Interviewer: The target is a DUF192 domain-containing protein from an Anaerolineaceae bacterium, possibly just one domain of it: MKTIQLRKSSPPRTLLNLKVCDTFFNRFRGLMLTKELAPDGGIMLVGDAESKVNASIHTMFMRYDITVLWLDKDRVLVDKVLAKKWKLYYAPQAPAQYILEMHPDRFDDFAIGDKFEIL

The starting minibinder has 91 residues: QKFLDALLKAAFSNPEDREEMLEFLRELIEMLEEKIRELEEEVEEFDEDDDGDEDDEEERIENMIMLKLLKYLLRELKRMMEEVKKEMRQQ

The predicted pose of the binder on its target:
Amino acid sequence: MKTIQLRKSSPPRTLLNLKVCDTFFNRFRGLMLTKELAPDGGIMLVGDAESKVNASIHTMFMRYDITVLWLDKDRVLVDKVLAKKWKLYYAPQAPAQYILEMHPDRFDDFAIGDKFEIL
Amino acid sequence: QKFLDALLKAAFSNPEDREEMLEFLRELIEMLEEKIRELEEEVEEFDEDDDGDEDDEEERIENMIMLKLLKYLLRELKRMMEEVKKEMRQQ
Repeated sequence: MKTIQLRKSSPPRTLLNLKVCDTFFNRFRGLMLTKELAPDGGIMLVGDAESKVNASIHTMFMRYDITVLWLDKDRVLVDKVLAKKWKLYYAPQAPAQYILEMHPDRFDDFAIGDKFEIL
Repeated sequence: QKFLDALLKAAFSNPEDREEMLEFLRELIEMLEEKIRELEEEVEEFDEDDDGDEDDEEERIENMIMLKLLKYLLRELKRMMEEVKKEMRQQ
């Protein structure tokens, strides 16, 4: 699984080290069964196009709650949730193409409209 | 149902990783059994302390529904694990 760095474009320029989930199995598994997350770590799920339905996630078999960020095709934050573990379904309020899952403490670090860049 | 369909698709999408899939299924089953035990304890607590609180009744109903779904899922995961083991022994 490849790791990329994503950075919030505006100050403070928070840096994230995310593993890219680009296969069906890795997208389904996500962070399932993972025992711990680094404060700046997580995963990024990449969709083929902007979608509400295809950007939906589950937290089944998660060991902890997670911060979920939904980004549109331009990598602008359009929705976020602090997702509780063992839930079947969370969906964004707006179409998204990128889904970031990260440490629950990161939830308040980002606001709707924040833009991200891949380094 | 969609969750189970996704699991089935994942199990058959990479035949060379059947050992990894078995370990994955084993870990899922272990977590599922623990979660089922947790829910069963929560349902039993409500039965002992059932005083008609509306919030408690909604939570009880949600826990019972989740418990039924998880037990169904557990049965299906054990079934899938046995099918994978059978295929490995034939090779």

What is the site like?

Designer: It includes the target's F24, F25, F28, R29, V53, N54 and A55 in helices, and M32, L33, S56, H58, M60, F61, W86 and L88 in loops. All structures and binding outcomes here are computational predictions, and none has been measured.

Interviewer: The first candidate makes the mutations L4F, A11N and M66F in the binder. How does it fare?

Designer: It ranks higher and becomes the parent, the design that further mutations build on. The start has no reliable bound arrangement, whereas now the binder's F66, in helix 3, rests against the target's M60 and L88. F4 in helix 1 and N11 in a loop make no consistent contact. An aromatic ring suits that nonpolar patch, but the three mutations come together, so none can claim the gain.

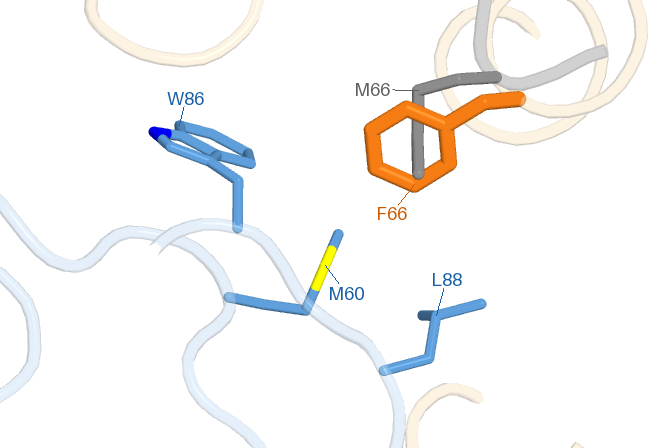
M66F is shown with the target's M60, W86 and L88, with the old side chain gray, the new one orange and target residues blue. Each close-up shows one of several predicted models, with close polar atoms joined by dashes; the text follows the consensus of the predictions, so the two can differ.

Interviewer: What about A6F, F24D and F66W?

Designer: That candidate ranks far lower, with no dependable placement on the target. In the parent, the binder's A6 sits against the target's F24 and F28, and its F66 against M60 and L88. Both grow bulkier here. The binder's own F24, in helix 2, lies on the target's F25, R29, M32 and L33, so aspartate puts a charge on a largely oily surface. Any of these could hurt.

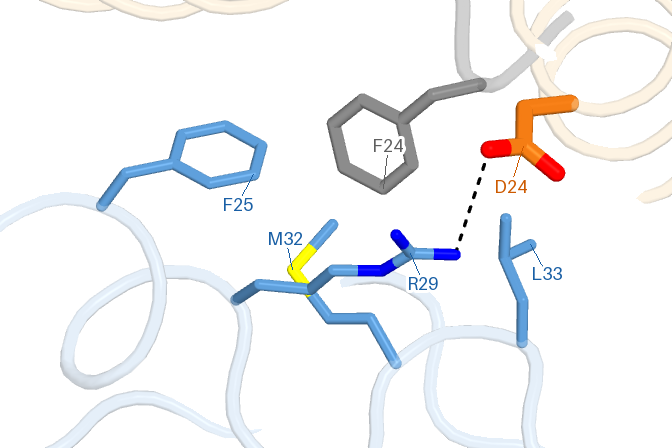
F24D is shown with the target's F25, R29, M32 and L33.

Interviewer: And A10L alone?

Designer: It is predicted to bind far more tightly and becomes the parent. In the binder's loop after helix 1, alanine touches the target's F25, while leucine meets its F24 and F28 instead. The longer, branched side chain probably covers aromatic surface that a methyl group cannot reach.

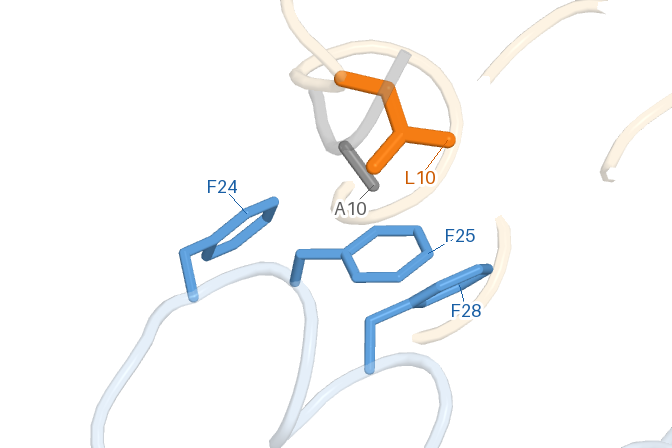
A10L is shown with the target's F24, F25 and F28.

Interviewer: How do L10M, L28W and L70Y do together?

Designer: They make a much poorer predicted binder, with no trustworthy pose. Besides replacing that loop leucine, they enlarge the binder's L28, which sits in helix 2 against the target's M32, L33 and F61, and its L70, which only grazes M60 and W86. Tryptophan may crowd the interface, though its effect cannot be separated from the others.

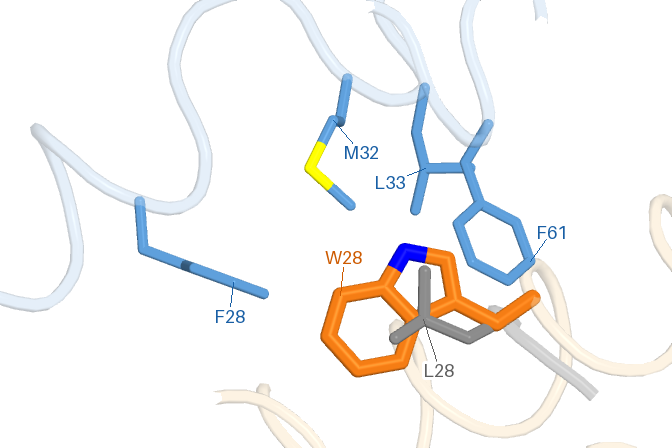
L28W is shown with the target's F28, M32, L33 and F61.

Interviewer: What happens with K2Y, F4I and L73T?

Designer: The ranking barely moves, and the parent stays. The binder's K2 gives up a hydrogen bond to the backbone of the target's V53, while tyrosine finds the target's Y89. Position 4 loses a faint touch on L88, and position 73 loses its contact with F61. Elsewhere, the binder's M21 gains the target's F25 and its F24 loses the target's F28. Gains and losses may offset each other.

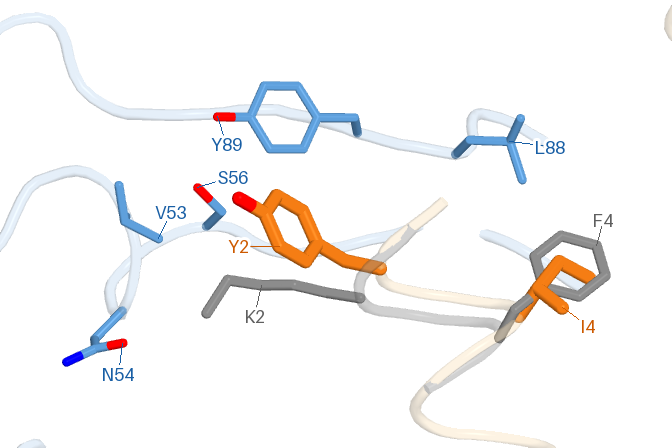
K2Y and F4I are shown with the target's V53, N54, S56, L88 and Y89.

Interviewer: What does L10Y do?

Designer: It is expected to reduce affinity, so leucine stays. Tyrosine contacts the target's F25, as alanine does, rather than its F24 and F28. The binder also loses K2's hydrogen bond to V53 and the contact between its F24 and the target's F28. Shape seems to matter more than size at this position.

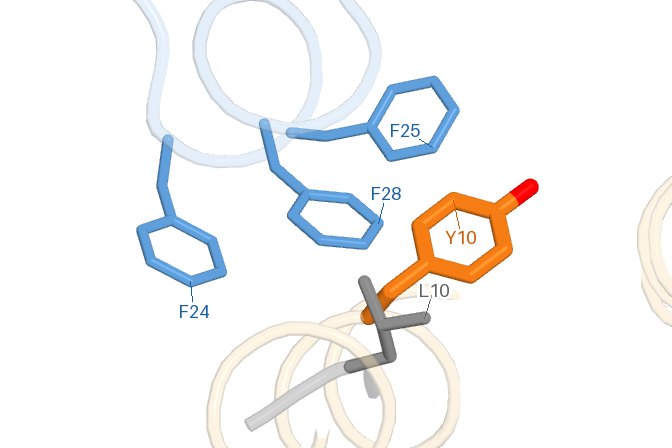
L10Y is shown with the target's F24, F25 and F28.

Interviewer: Take F3Y, L28S and L69F.

Designer: Together they rank far below the parent. The binder's F3, in helix 1, nestles among the target's F28, H58, M60 and F61, but tyrosine holds no steady contact. Serine at 28 keeps F61 and loses M32 and L33, while position 69 touches L88 either way. Adding a hydroxyl at 3 and shrinking 28 could both spoil nonpolar packing, despite some new contacts elsewhere.

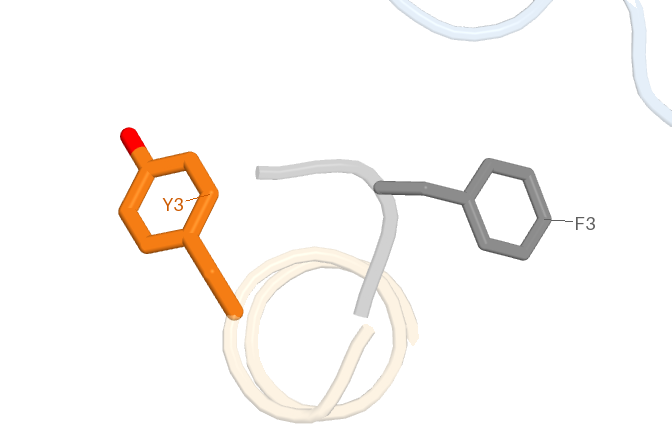
F3Y is shown with the old binder laid onto the new pose, with no target residue near enough to draw.

Interviewer: And F4D, F24R and L77N?

Designer: This is a far poorer predicted binder, and no convincing complex forms. The binder's F4 and L77 only brush the target's L88 and F61, respectively, but its F24 lies across F25, F28, R29 and L33. Arginine removes that ring and could repel the target's R29. That is a plausible cause, although making the other two positions polar may also disturb the binder's fold.

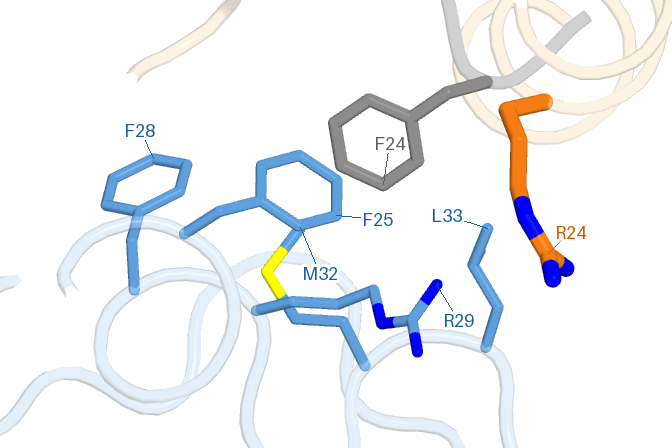
F24R is shown with the target's F25, F28, R29, M32 and L33.

Interviewer: What comes of pairing F3Q with L28F?

Designer: The pair ranks much lower and leaves the pose uncertain. Glutamine puts a polar amide where the binder's F3 meets four target residues. Phenylalanine at 28 stays nonpolar, but may be too broad for leucine's place beside the target's M32, L33 and F61. Either could be responsible.

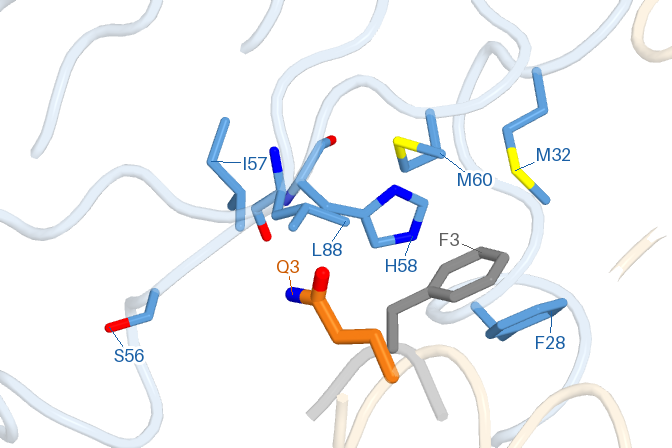
F3Q is shown with the target's F28, M32, S56, I57, H58, M60 and L88.

Interviewer: How about K9M, L32F and K35V?

Designer: They are expected to reduce affinity greatly, and the binder has no reliable placement. In the parent, K9 lies against the target's F24, L32 against F61 and W86, and K35 against W86. Lysine's long carbon chain can cover an aromatic ring while its charge stays in water. Valine may lack that reach, or phenylalanine may crowd position 32, but neither is isolated.

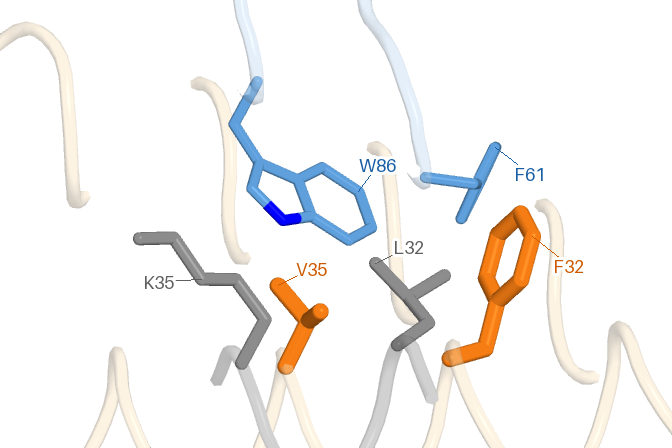
L32F and K35V are shown with the target's F61 and W86.

Interviewer: What of L28I with L70M?

Designer: Predicted binding is essentially unchanged, and the parent is kept. Isoleucine retains the target's L33 and F61 but lets go of M32, which the binder's F24 picks up. Methionine at 70 turns a light touch on the target's M60 into fuller contact, and a few other contacts come and go. Nonpolar replacements of similar size appear to be tolerated here.

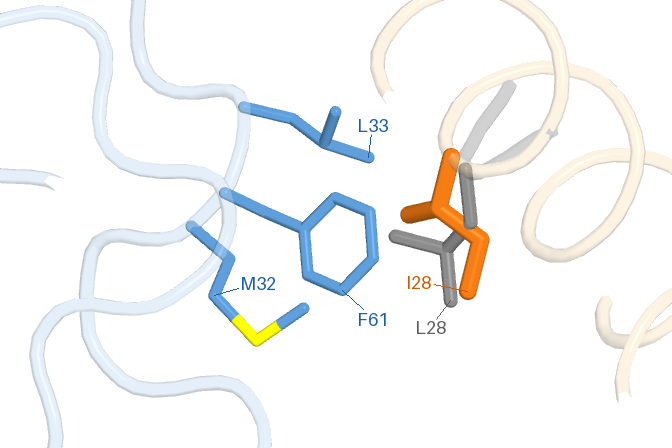
L28I is shown with the target's M32, L33 and F61.

Interviewer: And E20F with M31S, both in helix 2?

Designer: That is a better predicted binder, and it takes over as parent. Glutamate at 20 has no steady partner, whereas phenylalanine meets the target's F25. Methionine at 31 contacts the target's L33, F61, M62, R63 and W86, while serine only skims L33, F61 and W86. The binder's K2 also gains hydrogen bonds to the backbone of N54 and S56, though its A6 and E27 each lose a contact. The new ring may help, or the smaller residue may let the binder settle differently.

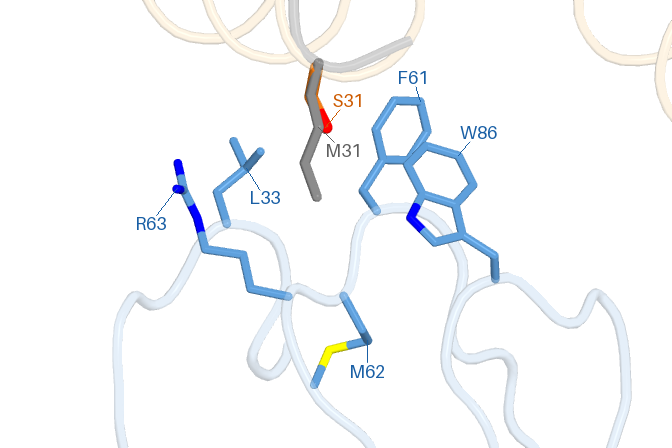
M31S is shown with the target's L33, F61, M62, R63 and W86.

Interviewer: What does L7N do by itself?

Designer: The candidate is predicted to bind more weakly. The binder's L7, in helix 1, leans on the target's F28, and asparagine loses that contact. The binder's F3 also leaves F28 and M60, and its K2 loses a hydrogen bond to S56. Its Q1 gains contacts with the target's L31, M32 and H58, apparently without compensating. Leucine probably helps seat the whole helix.

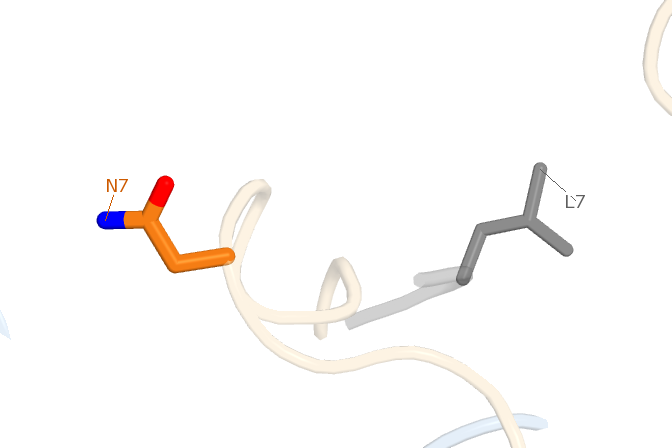
L7N is shown with the old binder laid onto the new pose, with no target residue close enough to draw.

Interviewer: And K35R?

Designer: It ranks level with the parent and is not adopted. Arginine lies against the target's W86 just as lysine does, and the binder's L70 gains contact with that ring too. Both long, positively charged side chains seem to suit the spot.

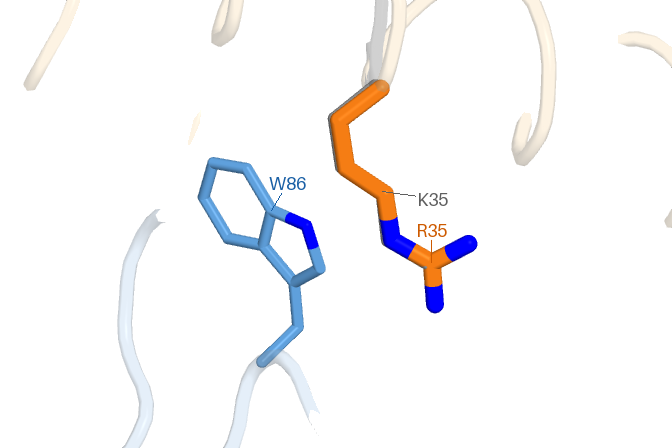
K35R is shown with the target's W86.

Interviewer: What if L7N and K35R are combined?

Designer: The combination ranks lower. Arginine keeps the target's W86, but position 7 again loses F28. The binder's F3 leaves F28 and F61, and its K2 loses the bond to S56, while its Q1 picks up the target's G30 and L31. Given the two single mutations, L7N is the likely cause.

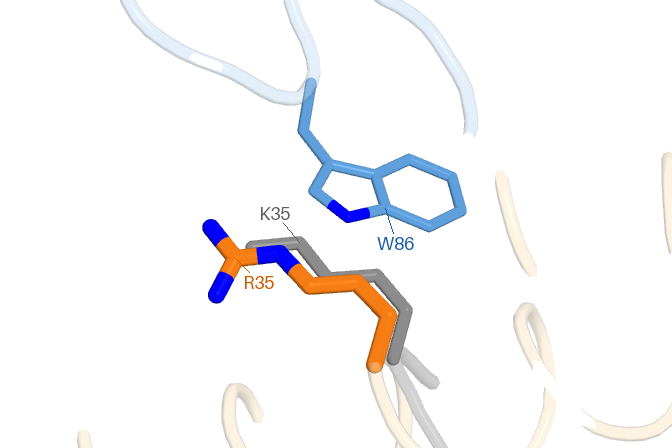
K35R, in the candidate that also has L7N, is shown with the target's W86.

Interviewer: How does L32V fare?

Designer: Expected affinity stays about the same, and the parent keeps leucine. The shorter valine barely reaches the target's F61 and W86, and the binder's K2 loses its bond to N54. However, the binder's S31 now contacts F61 more fully, as its L70 does W86, so neighbors may take up the slack.

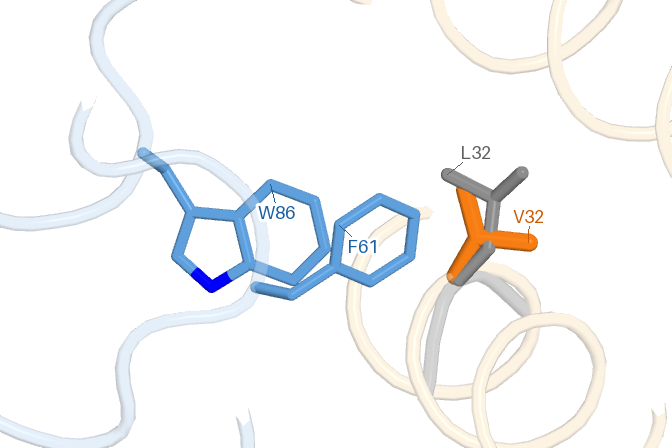
L32V is shown with the target's F61 and W86.

Interviewer: And K2E, L10Y and R75K?

Designer: That candidate is predicted to bind far more weakly. The binder's K2 hydrogen-bonds to the backbone of the target's V53, N54 and S56, and to S56's side chain. Glutamate cannot donate such bonds and finds no steady partner. Tyrosine at 10 again trades the target's F24 and F28 for F25, and the binder's F3 loses M60 and F61. Position 75 has no lasting contact either way. L10Y alone hurts an earlier parent, so K2E cannot take all the blame.

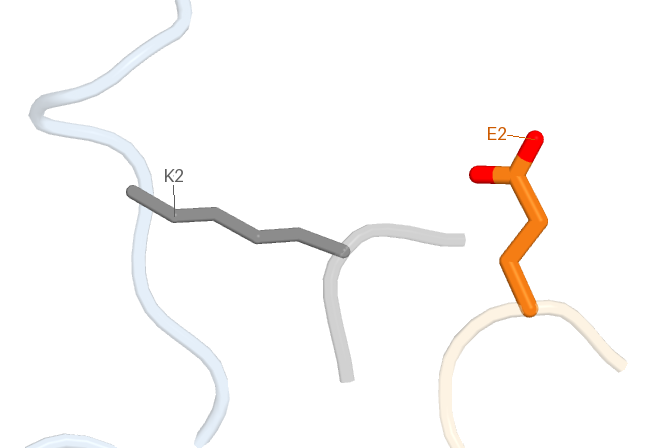
K2E is shown with the old binder laid onto the new pose, with no target residue within drawing range.

Interviewer: Which design comes out best overall?

Designer: The one carrying L4F, A10L, A11N, E20F, M31S and M66F. It ranks far above the start, and its predicted interface is confident: QKFFDALLKLNFSNPEDREFMLEFLRELIESLEEKIRELEEEVEEFDEDDDGDEDDEEERIENMIFLKLLKYLLRELKRMMEEVKKEMRQQ

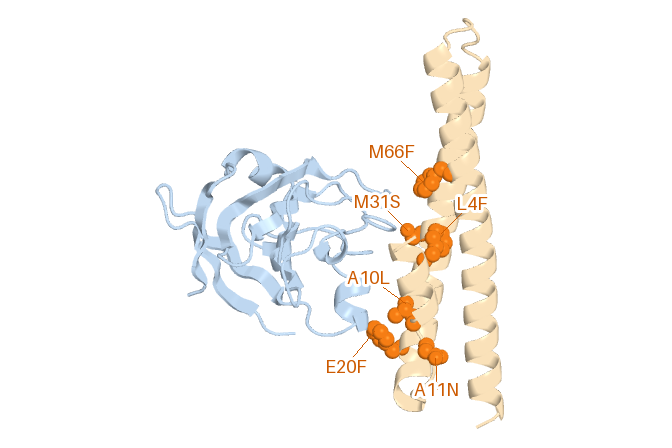
The whole final complex is shown with the target pale blue, the binder pale orange and side chains that differ from the start as orange spheres.

Interviewer: So what does this target want from a binder?

Designer: The predictions favor well-fitted nonpolar side chains over its aromatic surface. The clearest evidence is for the binder's L10, against the target's F24 and F28, and its L7, against F28. The best design also has phenylalanines at 3, among the target's F28, H58, M60, F61 and L88; at 24, across F25, F28, R29 and L33; at 20, on F25; and at 66, on M60. Support for these comes from combined mutations.

Medium-sized aliphatic residues suit binder positions 28 and 32, near the target's F61, and lysine or arginine suits 35, on W86. Lysine at 2 supplies hydrogen bonds around the target's V53, N54 and S56, though a candidate with tyrosine there holds its rank.

The predictions argue against asparagine at 7 and tyrosine at 10. Less certainly, they disfavor polar residues at 3, charges at 24, glutamate at 2, serine at 28, and large rings at 28 or 32.